The target is a NUDIX domain-containing protein from the Pseudomonas putida group.

Target sequence: MKQRATVICRRGRQLLFVRRGKSRWNLPGGRPMRSESLMQAAFRELEEETGMKPAEMLLIARFETLSVEHFVSVADFDKDYFAPMPLSEITACKWFSDDAKGLRLTTDSELILRTFRKDIRTI

Starting binder sequence: MRTRYFDIAINIDGEIREALFEYDLDRDELTVVAVFDDEGDELPVSLFPEERMDRLRRRVALLAAR

A model of the two together, with the target as the first chain:
Amino acid sequence: MKQRATVICRRGRQLLFVRRGKSRWNLPGGRPMRSESLMQAAFRELEEETGMKPAEMLLIARFETLSVEHFVSVADFDKDYFAPMPLSEITACKWFSDDAKGLRLTTDSELILRTFRKDIRTI
Amino acid sequence: MRTRYFDIAINIDGEIREALFEYDLDRDELTVVAVFDDEGDELPVSLFPEERMDRLRRRVALLAAR
């Protein structure tokens, strides 16, 4: 089963999403390389996609969909942190309300948010 | 004794250090079990910054309560 480091970036009650072209919005993340841990992949993918470097990440869940095993981590950012920069294959990055109102999400991102909404708001 | 294990990674001046934590639910105590460098080799646990422990303990307690 494919493994993915998936990162929930928080700024107050906002979460960060990324997209490629006209795709559905997704949580930042990607597959680990052979030479790195899932937490290393989380930091690397977030920086590669957005230029952002949090001070810490906390693994909160392992979440399996039909095809992907997500290792879900949380990273916090202050309101005055610099804006995310769409980098690599990413064409847009945006902060949205944590209910994702009005966003078309990937299936897995939608499932993760609904499953862990309480944890995302309290941890 | 009730214990839970948690993973955290911190970024110190561009270097990622991973740590495994043990949380004692009965005593509300968080302990660093192992620290790793960016190549996965084990480092002394004393290298984990102690000033982050209170904040992490509070966050981990919330995780353990769910």

Every structure here was computed, and every verdict on binding comes from those predicted structures rather than from measurement.

## Mutant 1: N11D

For the N11D mutant, the predicted strength of binding shrank. N11, on the binder's first strand, had packed against the target's F43 and A55 and made a main-chain hydrogen bond with A55. With aspartate there, the binder could not be placed reliably. Since the two side chains are nearly the same shape, the likely problem was a negative charge against a nonpolar surface. The starting sequence remained the working design.

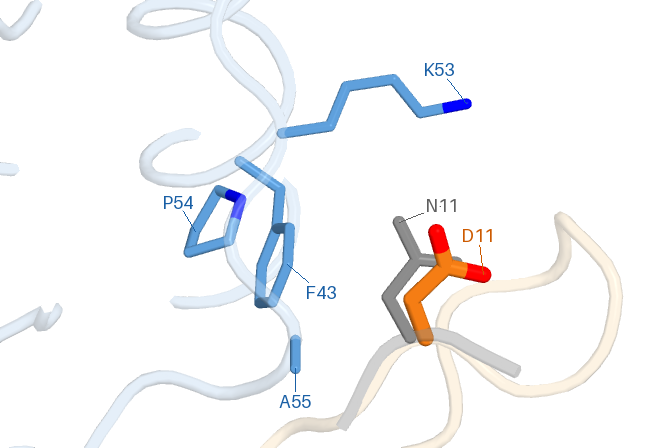
N11D beside the target's F43, K53, P54 and A55, with the old side chain in gray, the new one in orange and target residues in blue. These views use one predicted model apiece and draw its polar contacts as dashes; some don't hold up in repeat predictions, and the text doesn't count them.

## Mutant 2: A9G

Relative to the working design, A9G gave an equivalent binder in the prediction. A9, on the same strand, had rested its methyl group on the target's M39 and F43. Glycine gave up that packing but kept the main-chain hydrogen bond to the target's M57, while the binder's R59 lost its hydrogen bond to the backbone of the target's I123. The methyl group apparently offered little net benefit. The mutation was not kept.

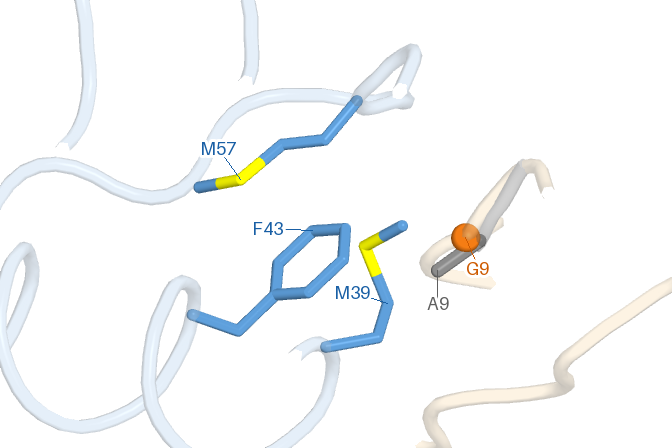
A9G with the target's M39, F43 and M57.

## Mutant 3: R59L

On this prediction, R59L would make binding weaker. From the binder's helix, R59 had formed salt bridges with the target's E56 and D76, packed on its L58 and hydrogen-bonded to the backbone of its I123, though it also lay near the like-charged R10. Leucine could offer packing but none of the polar interactions, which probably mattered more than escaping R10. No dependable complex emerged, and arginine stayed.

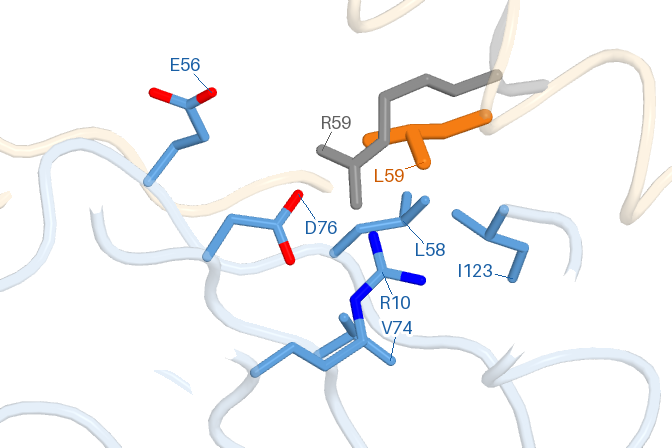
R59L with the target's R10, E56, L58, D76 and I123.

## Mutant 4: R66H

For the R66H mutant, modelled binding deteriorated. R66, the binder's last residue, had hydrogen-bonded to the backbone of the target's I60, and both packed and paired charges with its D119. Histidine is shorter, stiffer and mostly neutral, and may have fitted this spot poorly, but the model was too uncertain to show what went wrong. The mutation was dropped.

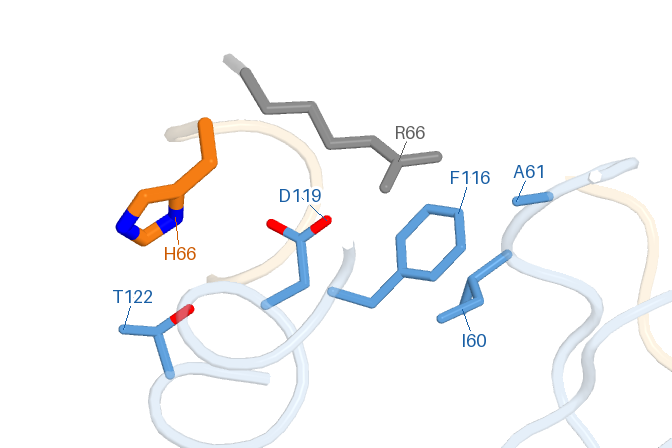
R66H with the target's I60, F116, D119 and T122.

## Mutant 5: R59Y

With R59Y, predicted binding declined relative to the working design. Tyrosine can pack and donate a hydrogen bond, but it has no positive charge to replace arginine's salt bridges to the target's E56 and D76. As with leucine, the binder found no convincing position, suggesting that a larger neutral side chain was no substitute. The working design was unchanged.

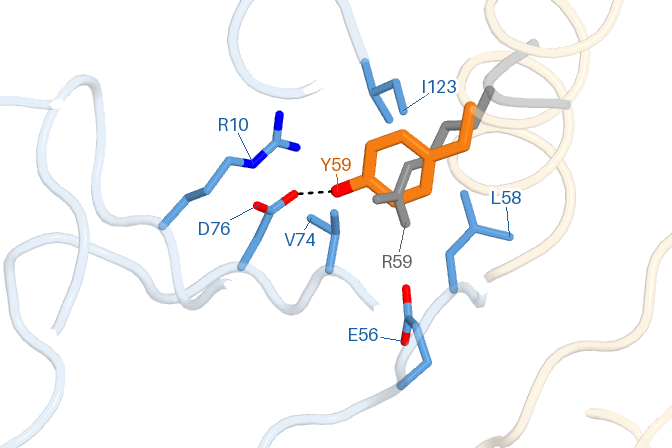
R59Y with the target's R10, E56, L58, D76 and I123.

## Mutant 6: L56F

For the L56F mutant, the predicted strength of binding grew a great deal. The binder's L56, on the helix, had only grazed the target's E56, whereas phenylalanine packed against it. Glutamate has a nonpolar stem behind its charged tip, and the broader ring plausibly covered surface that leucine could hardly reach. This mutant became the working design.

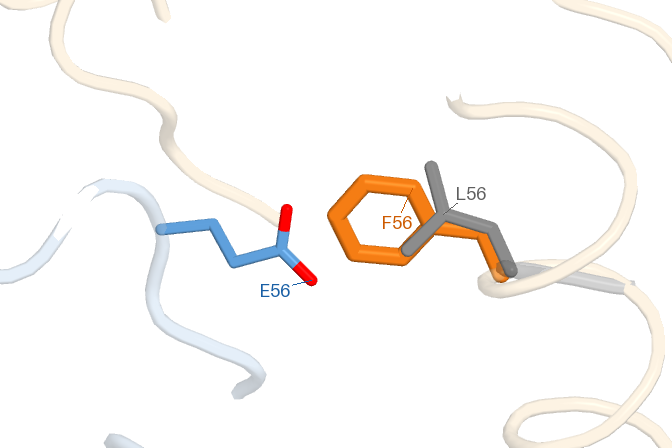
L56F on the binder, with the target's E56.

## Mutant 7: R52H

Relative to the new working design, R52H was predicted to be a much poorer binder. R52, on the helix, had hydrogen-bonded to the backbone of the target's A55 and formed a salt bridge with its E56. Histidine made no lasting contact, presumably lacking the reach and charge, and the binder's R55 also lost its salt bridge to the target's D76. New contacts from the binder's D7 to the target's L59, and from R66 to the target's D119, did not compensate. R52 was retained.

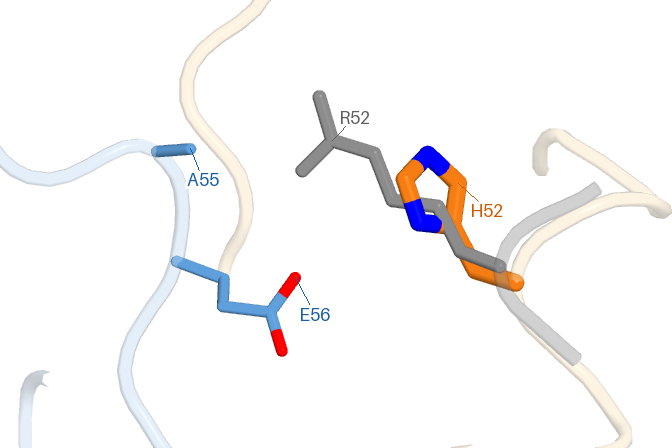
R52H with the target's A55 and E56.

## Mutant 8: R66Q

On this prediction, R66Q would leave binding about the same. Glutamine merely brushed the target's D119, giving up both that salt bridge and the hydrogen bond to the target's I60. Elsewhere, the binder's D7 engaged the target's L59, R59 traded its hydrogen bond to the target's I123 for packing, and R55 lost the target's D76. The terminal salt bridge thus looked dispensable in this background, so lost charge alone may not explain the R66H result. The mutation was not adopted.

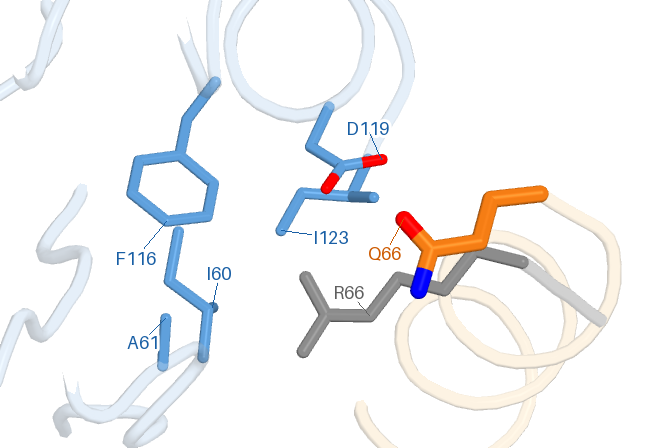
R66Q with the target's I60, F116, D119 and I123.

## Mutant 9: R59I

For the R59I mutant, computed binding deteriorated sharply. Isoleucine is short, branched and nonpolar, with no way to reproduce arginine's bonds to the target's E56, D76 and I123. Even with F56 in place, the binder had no trustworthy placement. The mutation was discarded, adding to the evidence that hydrophobic packing was not enough at this position.

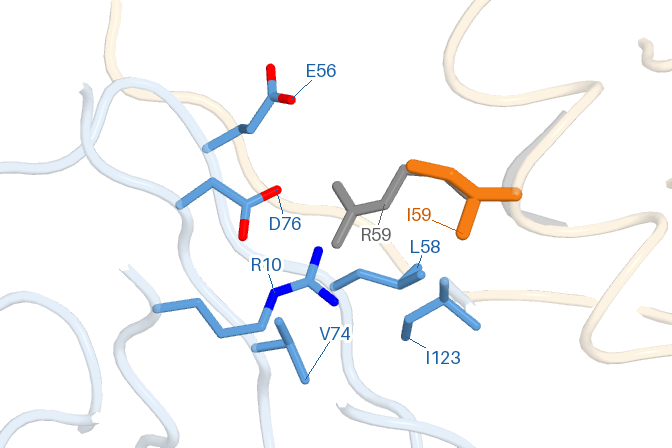
R59I with the target's R10, E56, L58, D76 and I123.

## Mutant 10: D38A

With D38A, predicted binding stayed essentially level with the working design. D38, in a binder loop, had hydrogen-bonded to the target's Q40 through its backbone, and alanine did the same. A bond made by the main chain can survive a change of side chain, which probably explains the indifference. The working design kept D38.

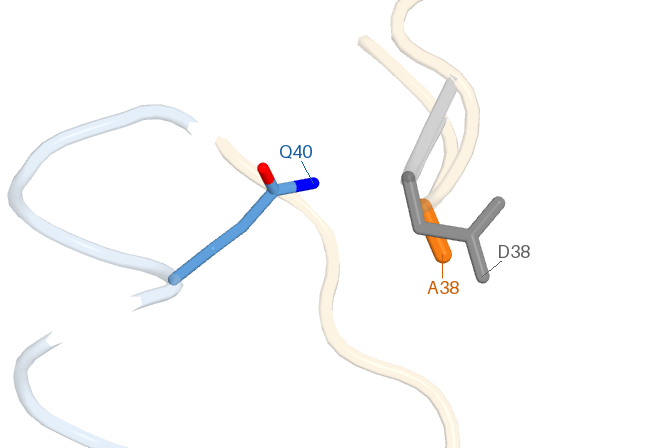
D38A with the target's Q40.

## Mutant 11: R59Q

For the R59Q mutant, the modelled strength of binding fell. Glutamine did allow a defined complex, packing on the target's L58 and I123, but the salt bridges to the target's E56 and D76 and the hydrogen bond to I123 were gone. The binder's D7 picked up the target's L59 and R66 packed on the target's D119, without making up the difference. A flexible polar side chain seemed to fit, leaving charge as the likeliest missing ingredient. Arginine stayed.

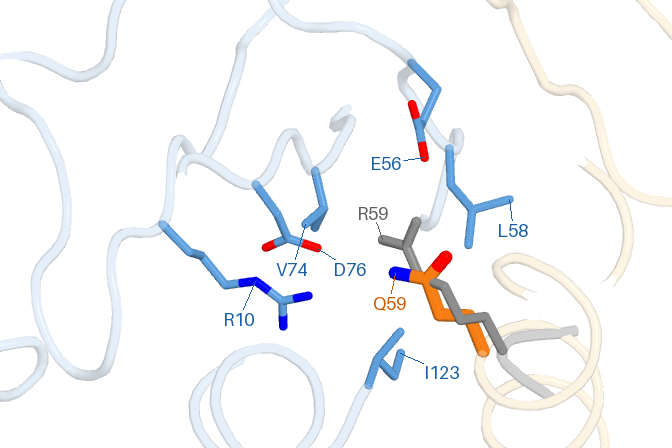
R59Q with the target's R10, E56, L58, D76 and I123.

## Mutant 12: L63Y

Relative to the working design, L63Y made a far poorer binder in the prediction. L63, late in the helix, had nestled among the target's L58, I60 and I123. Tyrosine left L58 and I60 and lay against D119 and I123 instead. Its helical neighbours suffered too: R55 lost the target's D76, R59 lost L58, and L62 lost I123. Although the binder's F6 and D7 gained contacts with the target's L58 and L59, the ring seems to have been too bulky to let the helix seat properly. Leucine was retained.

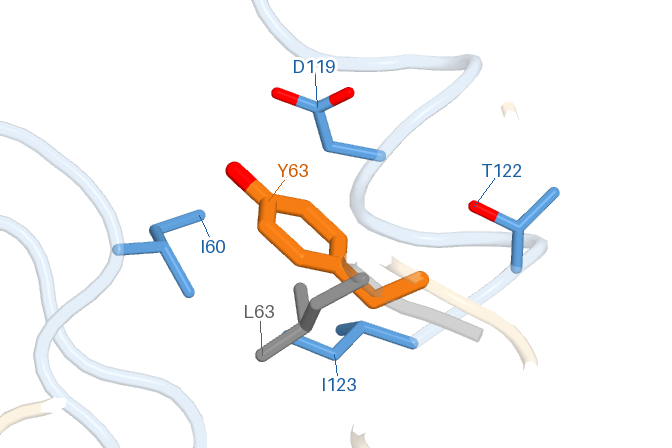
L63Y with the target's I60, D119, T122 and I123, the old binder superimposed on the new pose.

## Mutant 13: A9G

On this prediction, A9G, now combined with L56F, would make binding stronger. As before, glycine gave up packing on the target's M39 and F43 and kept the main-chain bond to its M57. This time the binder's D7 packed and paired backbones with the target's L59, and R58 hydrogen-bonded to the backbone of the target's T122. Meanwhile R55 lost its salt bridge to the target's D76, and R59 lost the one to E56.

Removing the methyl group may have let the strand settle differently, although the D7 contacts had also appeared in mutants that did not improve. Since A9G had been neutral in the starting sequence, its value seemed to depend on the background. A9G/L56F became the working design.

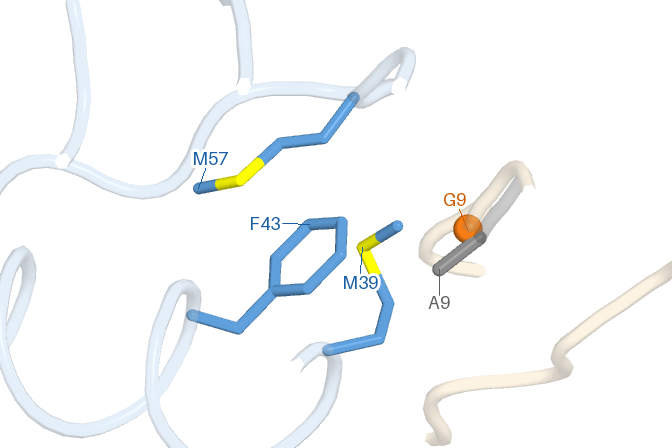
A9G in the L56F background, with the target's M39, F43 and M57.

## Mutant 14: R59K

For the R59K mutant, predicted binding improved greatly. Lysine did just what arginine had been doing in the working design: it formed a salt bridge with the target's D76, packed on its L58 and I123, and remained near its R10. Elsewhere, the binder's F6 gained packing on the target's L58, and L63 on the target's D119.

Unlike the other replacements at this position, lysine preserved the positive charge. Its slimmer tip may have suited the site better, but the contacts do not really account for so large a gain. A9G/L56F/R59K became the working design.

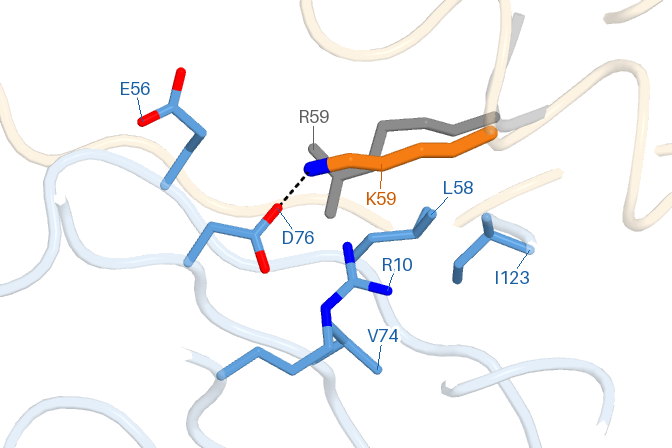
R59K with the target's R10, E56, L58, D76 and I123.

## Mutant 15: R52H

With R52H in this later background, predicted binding declined. By now R52 had only marginal contact with the target's A55 and E56, whereas histidine packed on E56 and hydrogen-bonded to it. The binder's N11 also gained packing on the target's F43, and F56 on the target's M57. These added contacts do not explain a loss. Arginine's charge may have helped near the acidic E56 even without a close salt bridge, which would fit both R52H results. R52 stayed.

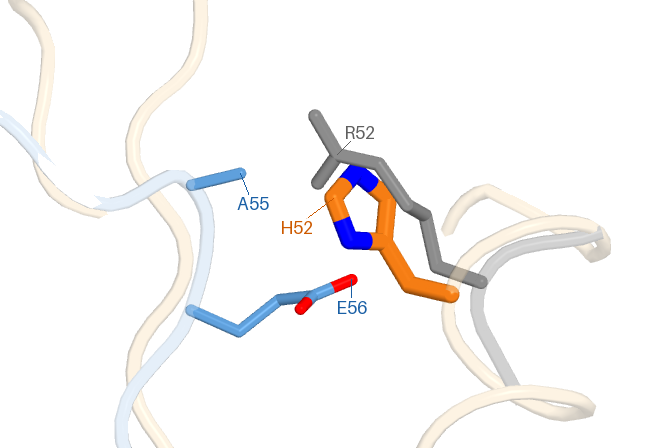
R52H in the A9G/L56F/R59K background, with the target's A55 and E56.

## Mutant 16: D7T

For the D7T mutant, the expected strength of binding dropped. On the first strand, threonine preserved D7's packing and main-chain hydrogen bond with the target's L59. Farther away, the binder's F6 and F56 both came off the target's L58 as V60 moved onto it, and R58 lost its bond to the target's T122. Threonine usually suits a strand, but here its branched side chain may have nudged the binder into a less favorable fit. The mutation was not kept.

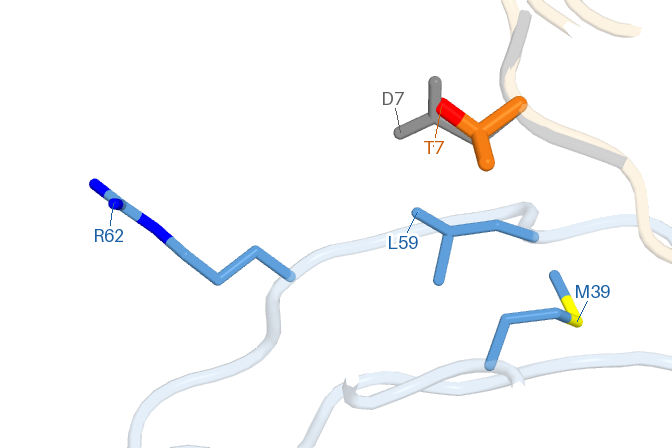
D7T with the target's M39, L59 and R62.

## Mutant 17: I10G

Relative to the working design, I10G was modelled as a much poorer binder. I10 had scarcely touched the target's F43, A55 and E56, yet without it no reliable complex was found. Lost contacts hardly explain that. More likely, isoleucine supported the binder's own fold, and a second glycine next to G9 left the pairing strand too flexible. Isoleucine was retained.

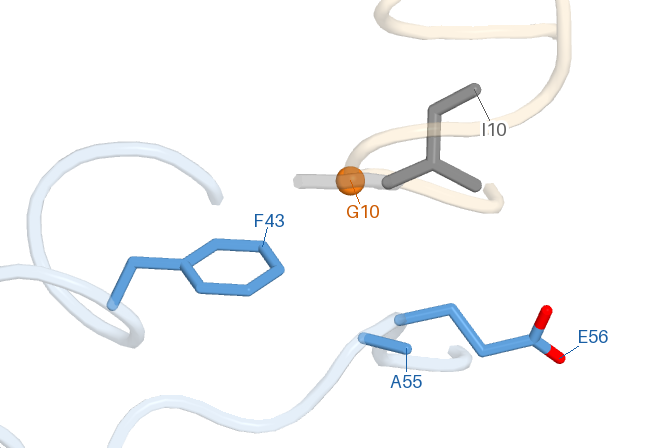
I10G with the target's F43, A55 and E56.

## What the target favors

The best design overall was A9G/L56F/R59K, with a confidently modelled interface and far better predicted binding than the start.

Final binder sequence: MRTRYFDIGINIDGEIREALFEYDLDRDELTVVAVFDDEGDELPVSLFPEERMDRFRRKVALLAAR

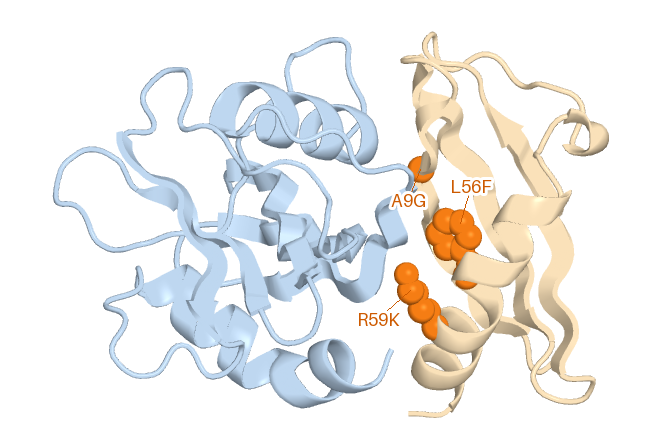
The final complex, with the target in pale blue, the binder in pale orange and the side chains changed from the start as orange spheres.

The predictions favored a binder strand paired along the target's edge, with D7, G9 and N11 bonding through their main chains to the target's L59, M57 and A55. They preferred aspartate to threonine at binder position 7, isoleucine to glycine at 10, and asparagine to aspartate at 11. Glycine helped at 9 only once F56 was present. The binder's I16 and E18 covered the target's F43 and M39, but were never varied.

The target's L58 was the hydrophobic centre, contacted by the binder's F6, I8, F56, K59 and L63. On the helix, the models favored an aromatic ring at 56 against the target's E56 and L58, and a compact leucine at 63 against its L58, I60 and I123. They also favored positive charge facing the target's E56 and D76: arginine rather than histidine at binder position 52, and a long, flexible, basic side chain at 59, where lysine did best.

The edges were more forgiving, with alanine at binder position 38 and glutamine at 66 each predicted to change little. The changes to avoid, on these predictions, were a neutral residue at 59, tyrosine at 63, histidine at 52 or 66, a negative charge at 11, and glycine at 10.